# Editing a minibinder against a rhodanese-like protein

The target is a rhodanese-like domain-containing protein from Pseudomonadota.

Target sequence: MKRSITPSELAKRLETGGAPLILDVRRTEDAQADPSQVPGAEGRDPTEAEVWAAELPPDREVVIYCKHGRSISNTVLETLQARGVNACFIEGGLTAWNEAADDKPHVEKS

Starting minibinder sequence: SLPQARLKMRWLMNLDKYLNLAEEMLENSDPGDVDLRRELREVASFIRALTQEVMAAKEVSKEVFEFYKALLNKKMKRLIEEFERKYVNQ

Predicted starting complex, target first:
Amino acid sequence: MKRSITPSELAKRLETGGAPLILDVRRTEDAQADPSQVPGAEGRDPTEAEVWAAELPPDREVVIYCKHGRSISNTVLETLQARGVNACFIEGGLTAWNEAADDKPHVEKS
Amino acid sequence: SLPQARLKMRWLMNLDKYLNLAEEMLENSDPGDVDLRRELREVASFIRALTQEVMAAKEVSKEVFEFYKALLNKKMKRLIEEFERKYVNQ
């Protein structure tokens, strides 16, 4: 799995089923300031990544995100990958996800 | 180790907070405010460099972290107060 996934790629995955486990690793203050989340996301404390990474299903694909997809996401990803977790982070974080949602018109029916 | 991993992440979270603040002030300041914006770019560059050092470090020192945190707190407090005076408290 690539280190990152774009918002567009993730949105397509969510539409087609087989959704990954999505983990919100933002700091508490950022999550309080913007309570929006990627659909289905669960919060996880990034300072405890070594602990909760051990509890993740070993075969489940994981997508993480923080506010901007920078040092926090990269460091959490390294922790997950060191344990063999199939993981990536959202490129540009929640900020990019929210921007992409604003720019995504309704897709025509299949 | 687990204590080192937690300390490293706390460092990164604090550095990311300051970087976010510096970038937000840049984004919301007048492009003609050349001196303030220069200082914001300089502190952001320093934070980015320190962040890279922490990410690469095998072990992080609490003493070194507290030193840089105190330095950044002082610089950021002055910049935040100047920004608020010019753009928020009108």

Every structure and binding effect described here is a computational prediction rather than a measurement.

## Round 1

Binder Arg6 to His and Asn20 to Gln, both in helix 1, are predicted to weaken binding greatly, so the starting design remains the parent, the best design so far. In it, Arg6 forms a salt bridge with target Glu48 and Asn20 hydrogen-bonds to target Arg70. The variant cannot be placed reliably on the target. Histidine, shorter and mostly neutral, probably sustains the bridge poorly, while glutamine may overreach the hydrogen bond.

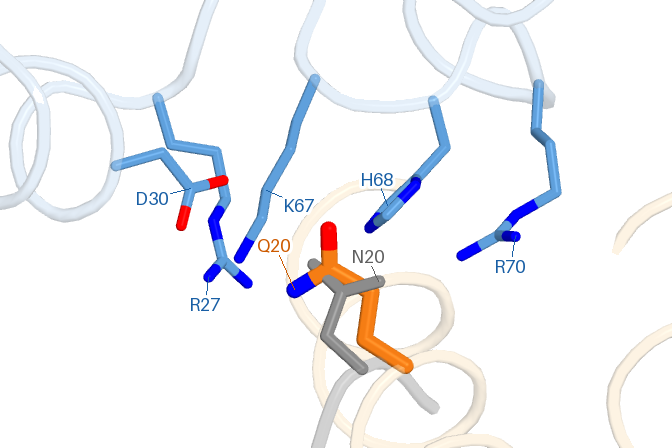
Binder Asn20 (gray) to Gln (orange), with target Arg27, Asp30, Lys67, His68 and Arg70 in blue. Throughout, dashed lines are the polar contacts of just the one model drawn; some don't hold up in repeat predictions, and the text doesn't count them.

## Round 2

With binder Arg6 to Leu and Asp16 to Ser, predicted binding is sharply reduced, and the parent stays. Arg6 pairs with target Glu48, while Asp16, further along helix 1, pairs with target Arg70 and rests against target Ile72. Neither neutral replacement can form a salt bridge, which may explain why no dependable binding arrangement emerges.

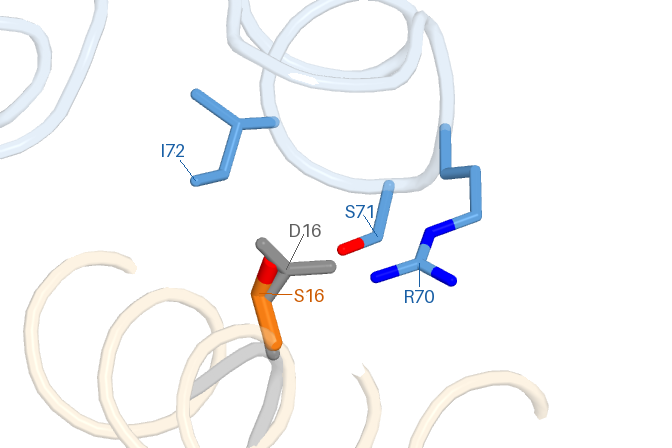
Binder Asp16 to Ser, overlaid on the parent's pose, with target Arg70, Ser71 and Ile72.

## Round 3

Binder Ala5 to Tyr and Leu12 to Tyr come out far behind in the prediction and are dropped. On the parent's first helix, Ala5 only grazes target Glu50 and Leu12 lies against target Thr75. The variant's placement is uncertain, but the bulky rings may keep the helix from settling close to the target.

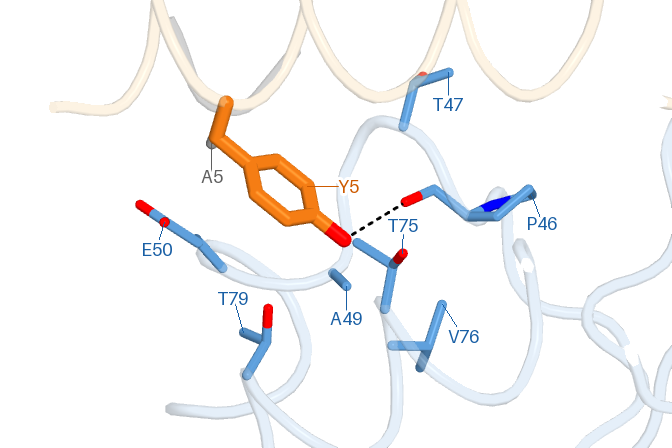
Binder Ala5 to Tyr, with target residues including Pro46, Thr47, Glu50 and Thr75.

## Round 4

Predicted binding falls steeply with binder Met9 to Ser and Asn20 to Leu, and neither is kept. Met9 nestles among target Pro46, Thr47, Ile72 and Thr75, a largely nonpolar patch that serine is probably too small and polar to cover. Leucine also cannot reproduce Asn20's hydrogen bond to target Arg70. The new complex is too uncertain to inspect, and either loss could be responsible.

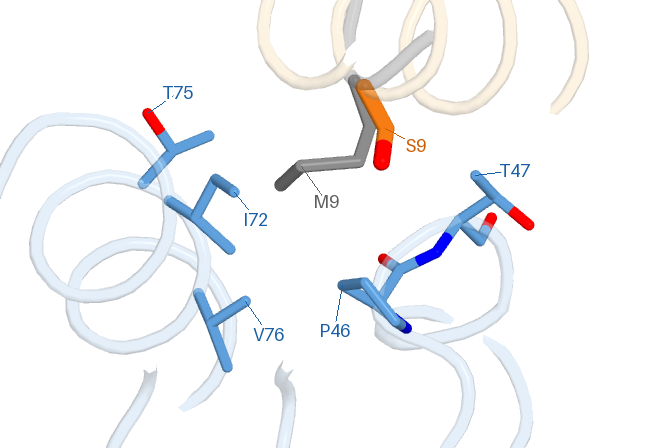
Binder Met9 to Ser, overlaid on the parent's pose, with target Pro46, Thr47, Ile72 and Thr75.

## Round 5

Binder Leu12 to Gln and Glu24 to Ser are predicted to weaken binding severely, leaving the parent in place. Leu12 contacts target Thr75, whereas Glu24, late in helix 1, only brushes target Lys67. The variant has no trustworthy bound structure. Losing leucine's nonpolar contact is a plausible cause, although the paired edits prevent a firm assignment.

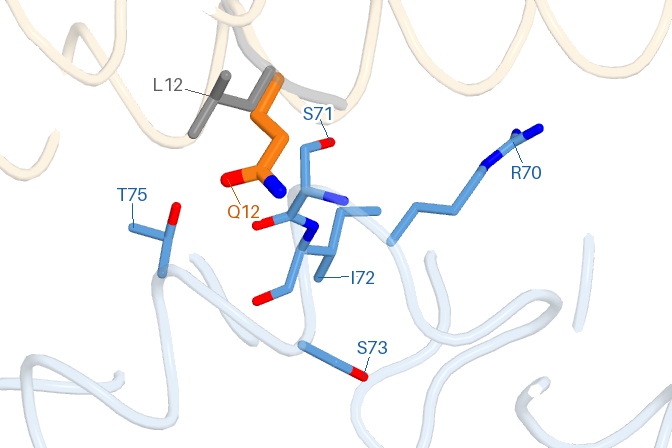
Binder Leu12 to Gln, overlaid on the parent's pose, with target Ser71, Ile72 and Thr75.

## Round 6

After binder Lys17 to Glu and Glu24 to Asp, predicted binding is essentially unchanged, and the parent is retained. Lys17, in helix 1, puts a positive charge near target Arg27, whereas Glu17 lies against that arginine and forms a salt bridge. The shorter Asp24 gives up a marginal contact with target Lys67. Better charge matching thus brings no net gain, for reasons the contacts leave unclear.

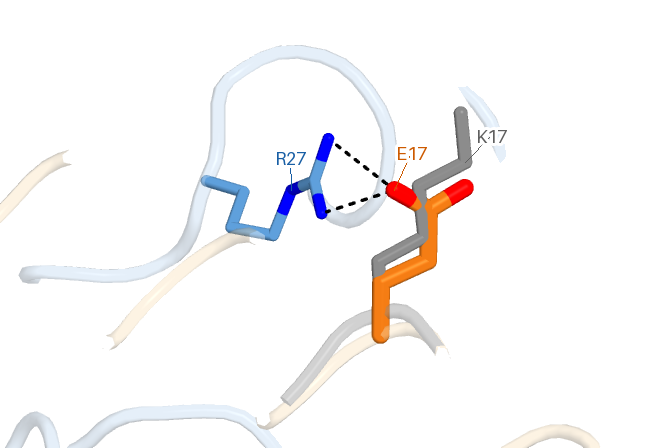
Binder Lys17 to Glu, with target Arg27.

## Round 7

Binder Ala5 to Glu and Arg10 to Lys come out far ahead in the prediction, and this variant becomes the parent. Glu5 makes fuller contact with target Glu50 than alanine does, although it brings like charges together. Lys10, also in helix 1, only skims target Thr47, as the arginine does. The added packing may help, but these contacts do not readily explain so large a gain.

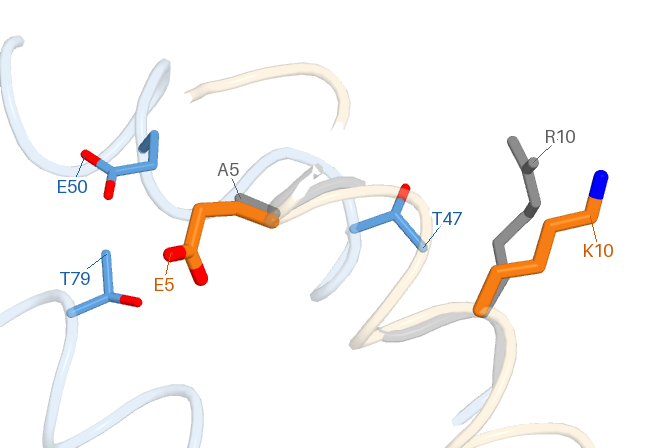
Binder Ala5 to Glu and Arg10 to Lys, with target Thr47, Glu50 and Thr79.

## Round 8

Predicted binding is reduced by binder Glu5 to Asp and Leu19 to Tyr, so both are discarded. Asp5 retains the packing and the charge conflict with target Glu50, and Tyr19 replaces leucine against target Arg70. Elsewhere on helix 1, binder Asn20 loses a hydrogen bond to target His68, and binder Glu23 loses its salt bridge to target Arg70. The larger ring may disturb this polar network, though an effect of Asp5 cannot be excluded.

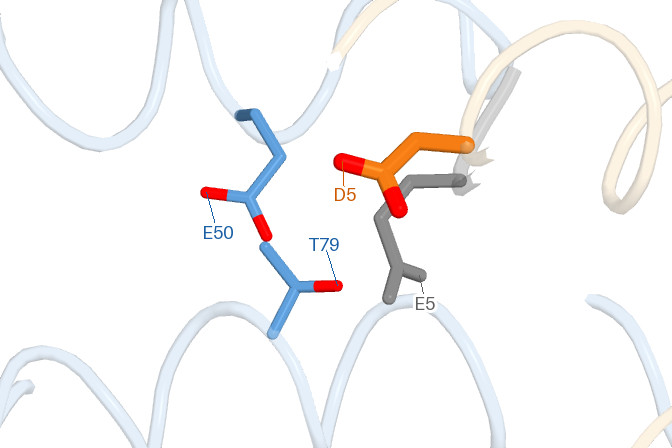
Binder Glu5 to Asp, with target Glu50 and Thr79.

## Round 9

Binder Leu2 to Phe and Leu12 to Glu greatly reduce predicted binding, and the parent stands. Leu2, at the start of helix 1, sits against target Glu50 and Val51, and Leu12 against target Thr75. No credible placement is found for the variant. Phenylalanine may fit poorly, but the outcome also echoes rounds 3 and 5, suggesting that position 12 prefers an aliphatic side chain.

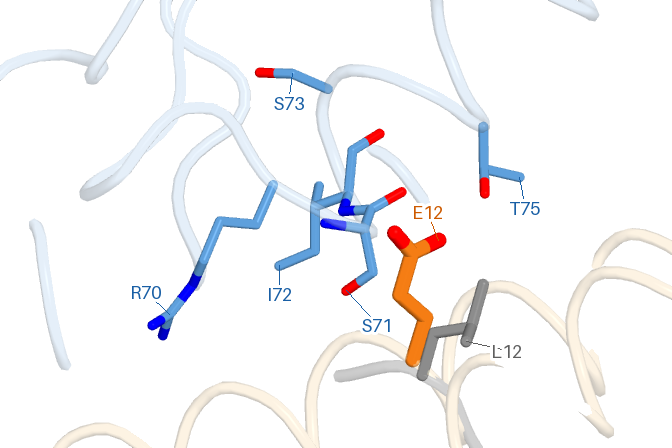
Binder Leu12 to Glu, overlaid on the parent's pose, with target Ser71, Ile72 and Thr75.

## Round 10

The variant with binder Asp16 to Asn and Lys17 to Gln falls far behind in the prediction and is set aside. The parent's Asp16 bridges to target Arg70 and touches target Ile72, despite the nearby negative charge of target Asp30. Lys17 rests on target Arg27. Neutralizing Asp16 may cost more attraction than it relieves repulsion, but there is no reliable complex in which to check this.

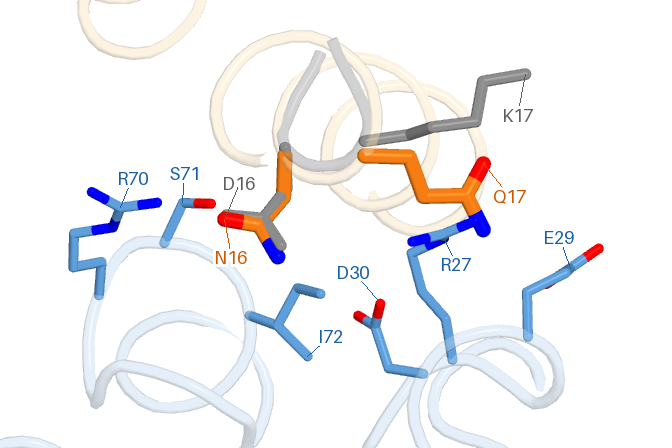
Binder Asp16 to Asn and Lys17 to Gln, overlaid on the parent's pose, with target Arg27, Asp30, Arg70 and Ile72.

## Round 11

Binder Leu19 to Glu and Asn20 to Ser leave predicted binding about level and are not carried forward. Glu19 keeps the packing against target Arg70 and adds a salt bridge to it. Ser20 preserves asparagine's hydrogen bonds to target His68 and Arg70. This polar region appears to tolerate replacements that maintain its interactions.

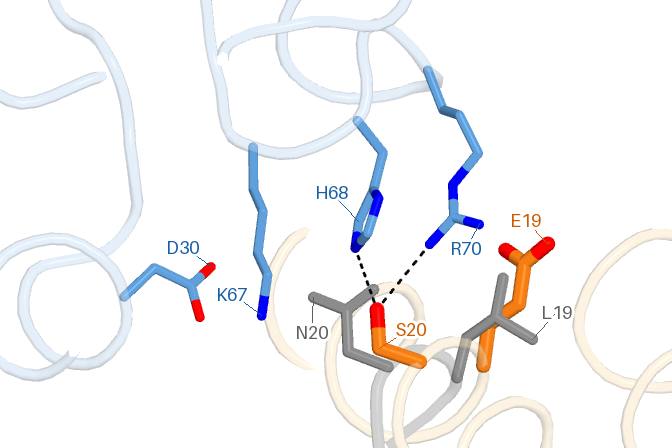
Binder Leu19 to Glu and Asn20 to Ser, with target Asp30, Lys67, His68 and Arg70.

## Round 12

Binder Glu5 to Ala and Asn14 to Phe are predicted to strengthen binding, giving a new parent. The restored Ala5 contacts target Glu50 without placing a negative charge beside it, which may account for the gain. Position 14, in helix 1, has no persistent target contact before or after, so any contribution from phenylalanine is presumably indirect. Glu5 is evidently dispensable here, while Lys10 from round 7 remains.

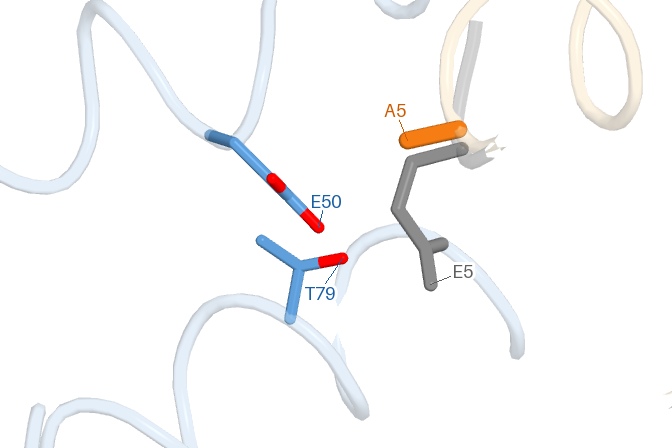
Binder Glu5 to Ala, with target Glu50 and Thr79.

## Round 13

With binder Met9 to Phe and Met13 to Glu, predicted binding is much reduced, and the parent is kept. The methionines, a helical turn apart, share target Pro46, Thr47 and Ile72. Met9 also reaches target Thr75, and Met13 target Arg27. The variant's position is unresolved. A rigid ring may crowd this patch, and burying glutamate against it would probably be costly, even near an arginine.

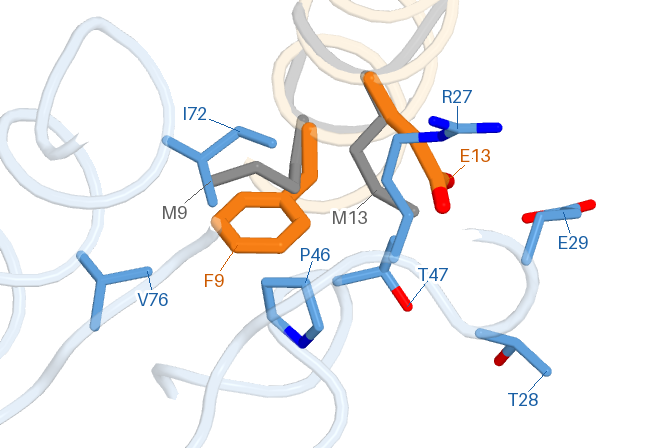
Binder Met9 to Phe and Met13 to Glu, overlaid on the parent's pose, with target Arg27, Pro46, Thr47 and Ile72.

## Round 14

Binder Pro31 to Glu, in a loop, and Asp35 to Glu, in helix 2, make no appreciable difference to predicted binding and are not adopted. Neither position engages the target consistently in either design, which fits the neutral outcome.

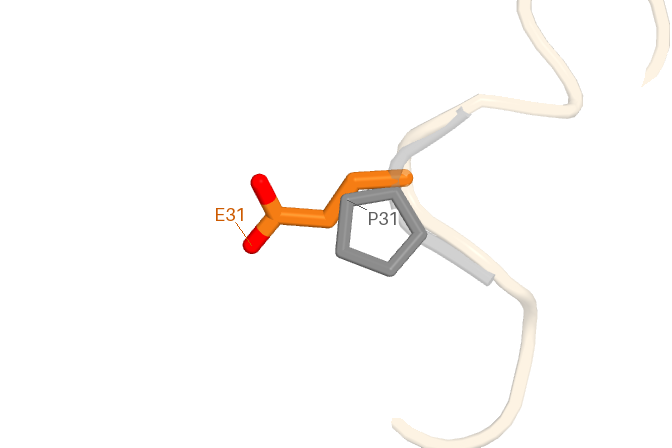
Binder Pro31 to Glu, with no target residue near enough to draw.

## Round 15

Binder Met9 to Leu and Asp16 to Trp are predicted to weaken binding drastically, so the parent continues. The edits replace Met9's fit against target Pro46, Thr47, Ile72 and Thr75 and remove the charge that pairs with target Arg70. No convincing complex results. Branched leucine may fit less well than flexible methionine, but bulky tryptophan beside target Ile72 could explain the loss by itself.

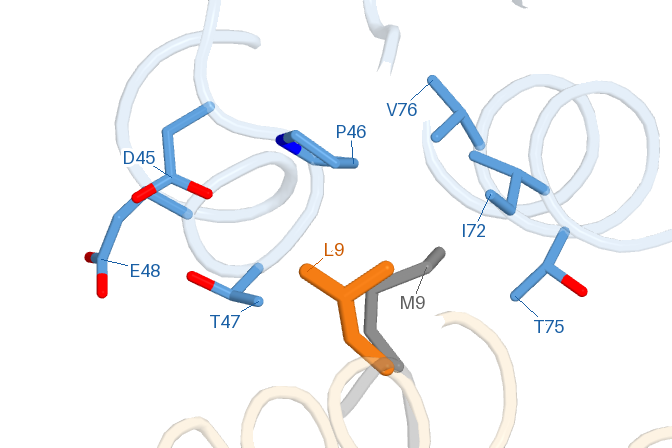
Binder Met9 to Leu, overlaid on the parent's pose, with target Pro46, Thr47, Ile72 and Thr75.

## Round 16

Predicted binding is improved by binder Trp11 to Phe and Met13 to Leu, and both enter the parent. Leu13 keeps methionine's contacts with target Arg27, Pro46 and Ile72 but no longer reaches target Thr47. Position 11, in helix 1, makes no lasting target contact with either ring. Leucine has less flexibility to lose on binding, which may help, although an indirect effect of Phe11 is also possible.

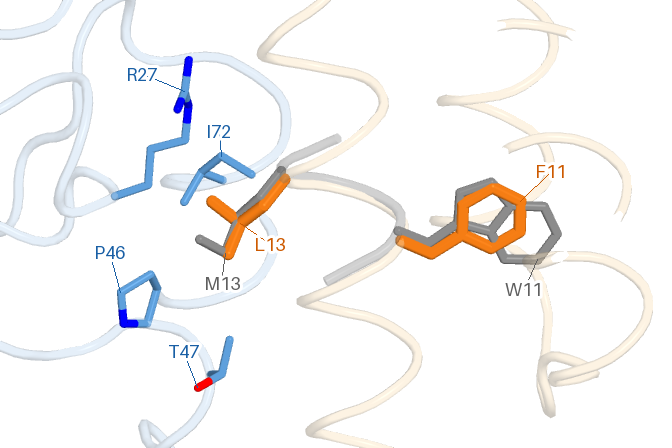
Binder Trp11 to Phe and Met13 to Leu, with target Arg27, Pro46, Thr47 and Ile72.

## Round 17

Binder Asn20 to Leu and Glu24 to Trp come out far behind in the prediction, and neither is retained. Leu20 touches target His68 but forfeits the hydrogen bond to target Arg70. Glu24 forms a salt bridge with target Lys67 in this parent, whereas Trp24 finds no stable partner. Nonpolar bulk seems a poor substitute for polar interactions along this basic loop.

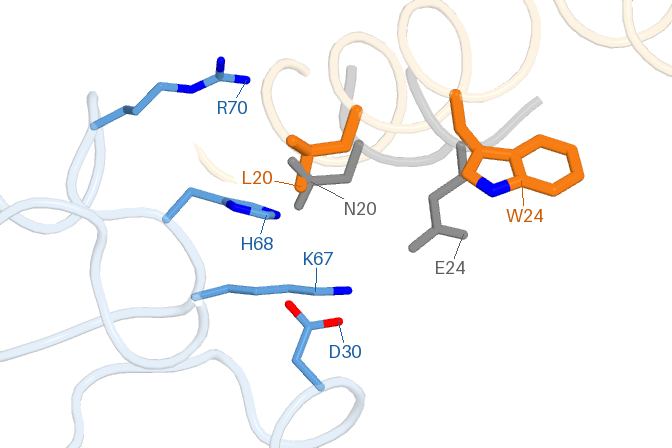
Binder Asn20 to Leu and Glu24 to Trp, with target Asp30, Lys67, His68 and Arg70.

## Round 18

Predicted binding drops heavily with binder Asn20 to Asp and Thr51 to Met, and the parent is unchanged. In place of asparagine's hydrogen bond to target Arg70, Asp20 forms salt bridges with target Lys67 and Arg70 and hydrogen-bonds to target His68, but it also approaches the negative target Asp30. In helix 2, Thr51 scarcely meets target Ser71, while Met51 lies against target Arg70. That arginine also regains a salt bridge with binder Asp16 and packing with binder Leu19. The added contacts do not explain the loss, though repulsion from target Asp30 or crowding by methionine may outweigh them.

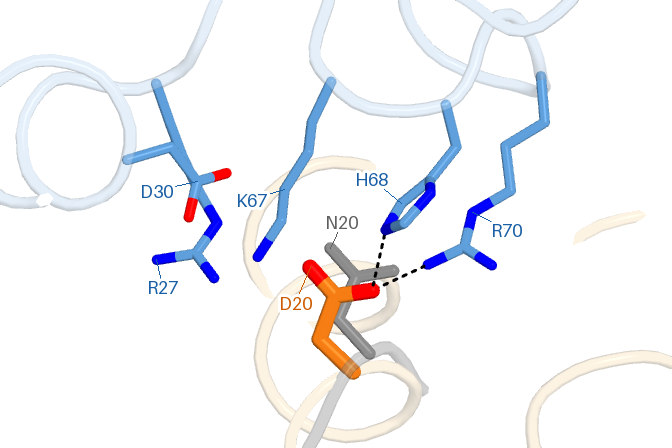
Binder Asn20 to Asp, with target Arg27, Asp30, Lys67, His68 and Arg70.

## Final design and interface preferences

The best design is the round 16 variant, which comes out far ahead of the start in the prediction and has a confidently modelled interface. It carries Arg10 to Lys, Trp11 to Phe, Met13 to Leu and Asn14 to Phe.

Final sequence: SLPQARLKMKFLLFLDKYLNLAEEMLENSDPGDVDLRRELREVASFIRALTQEVMAAKEVSKEVFEFYKALLNKKMKRLIEEFERKYVNQ

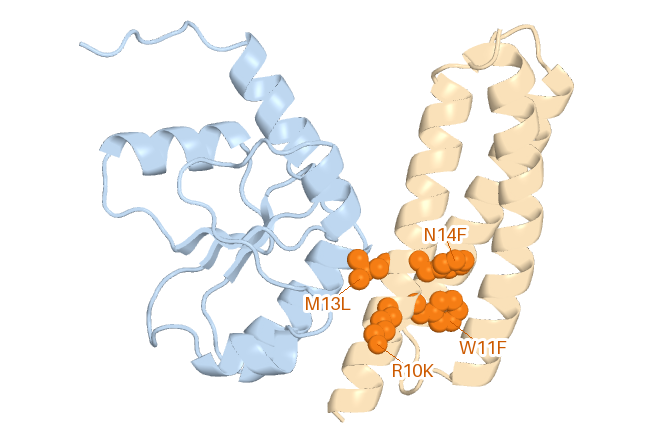
The final complex, with the target pale blue, the binder pale orange and side chains that differ from the start as orange spheres.

The predictions favor an aliphatic stripe on helix 1, with binder Met9, Leu12 and Leu13 covering target Pro46, Thr47, Ile72 and Thr75. Binder Leu2 and a small, neutral Ala5 extend it to target Glu50, while binder Met55 in helix 2 meets target Ser71. Binder Lys10, Phe11 and Phe14 accompany gains, but their individual roles are unresolved.

Around the stripe, the predictions favor matched polar partners: binder Arg6 for target Glu48, binder Glu23 and Glu24 for target Arg70 and Lys67, and a small, neutral hydrogen-bonding residue, Asn or Ser, at binder position 20 for target Arg70. Binder Asp16 also appears worth keeping, although in the final model it contacts target Ile72 without its earlier salt bridge.

Because the edits come in pairs, what to avoid is an inference. The predictions disfavor variants that replace binder Arg6, Met9 or Asp16, make position 12 polar or aromatic, put glutamate at 13, or make position 20 longer, nonpolar or acidic. Extra salt bridges alone are no assurance of stronger predicted binding.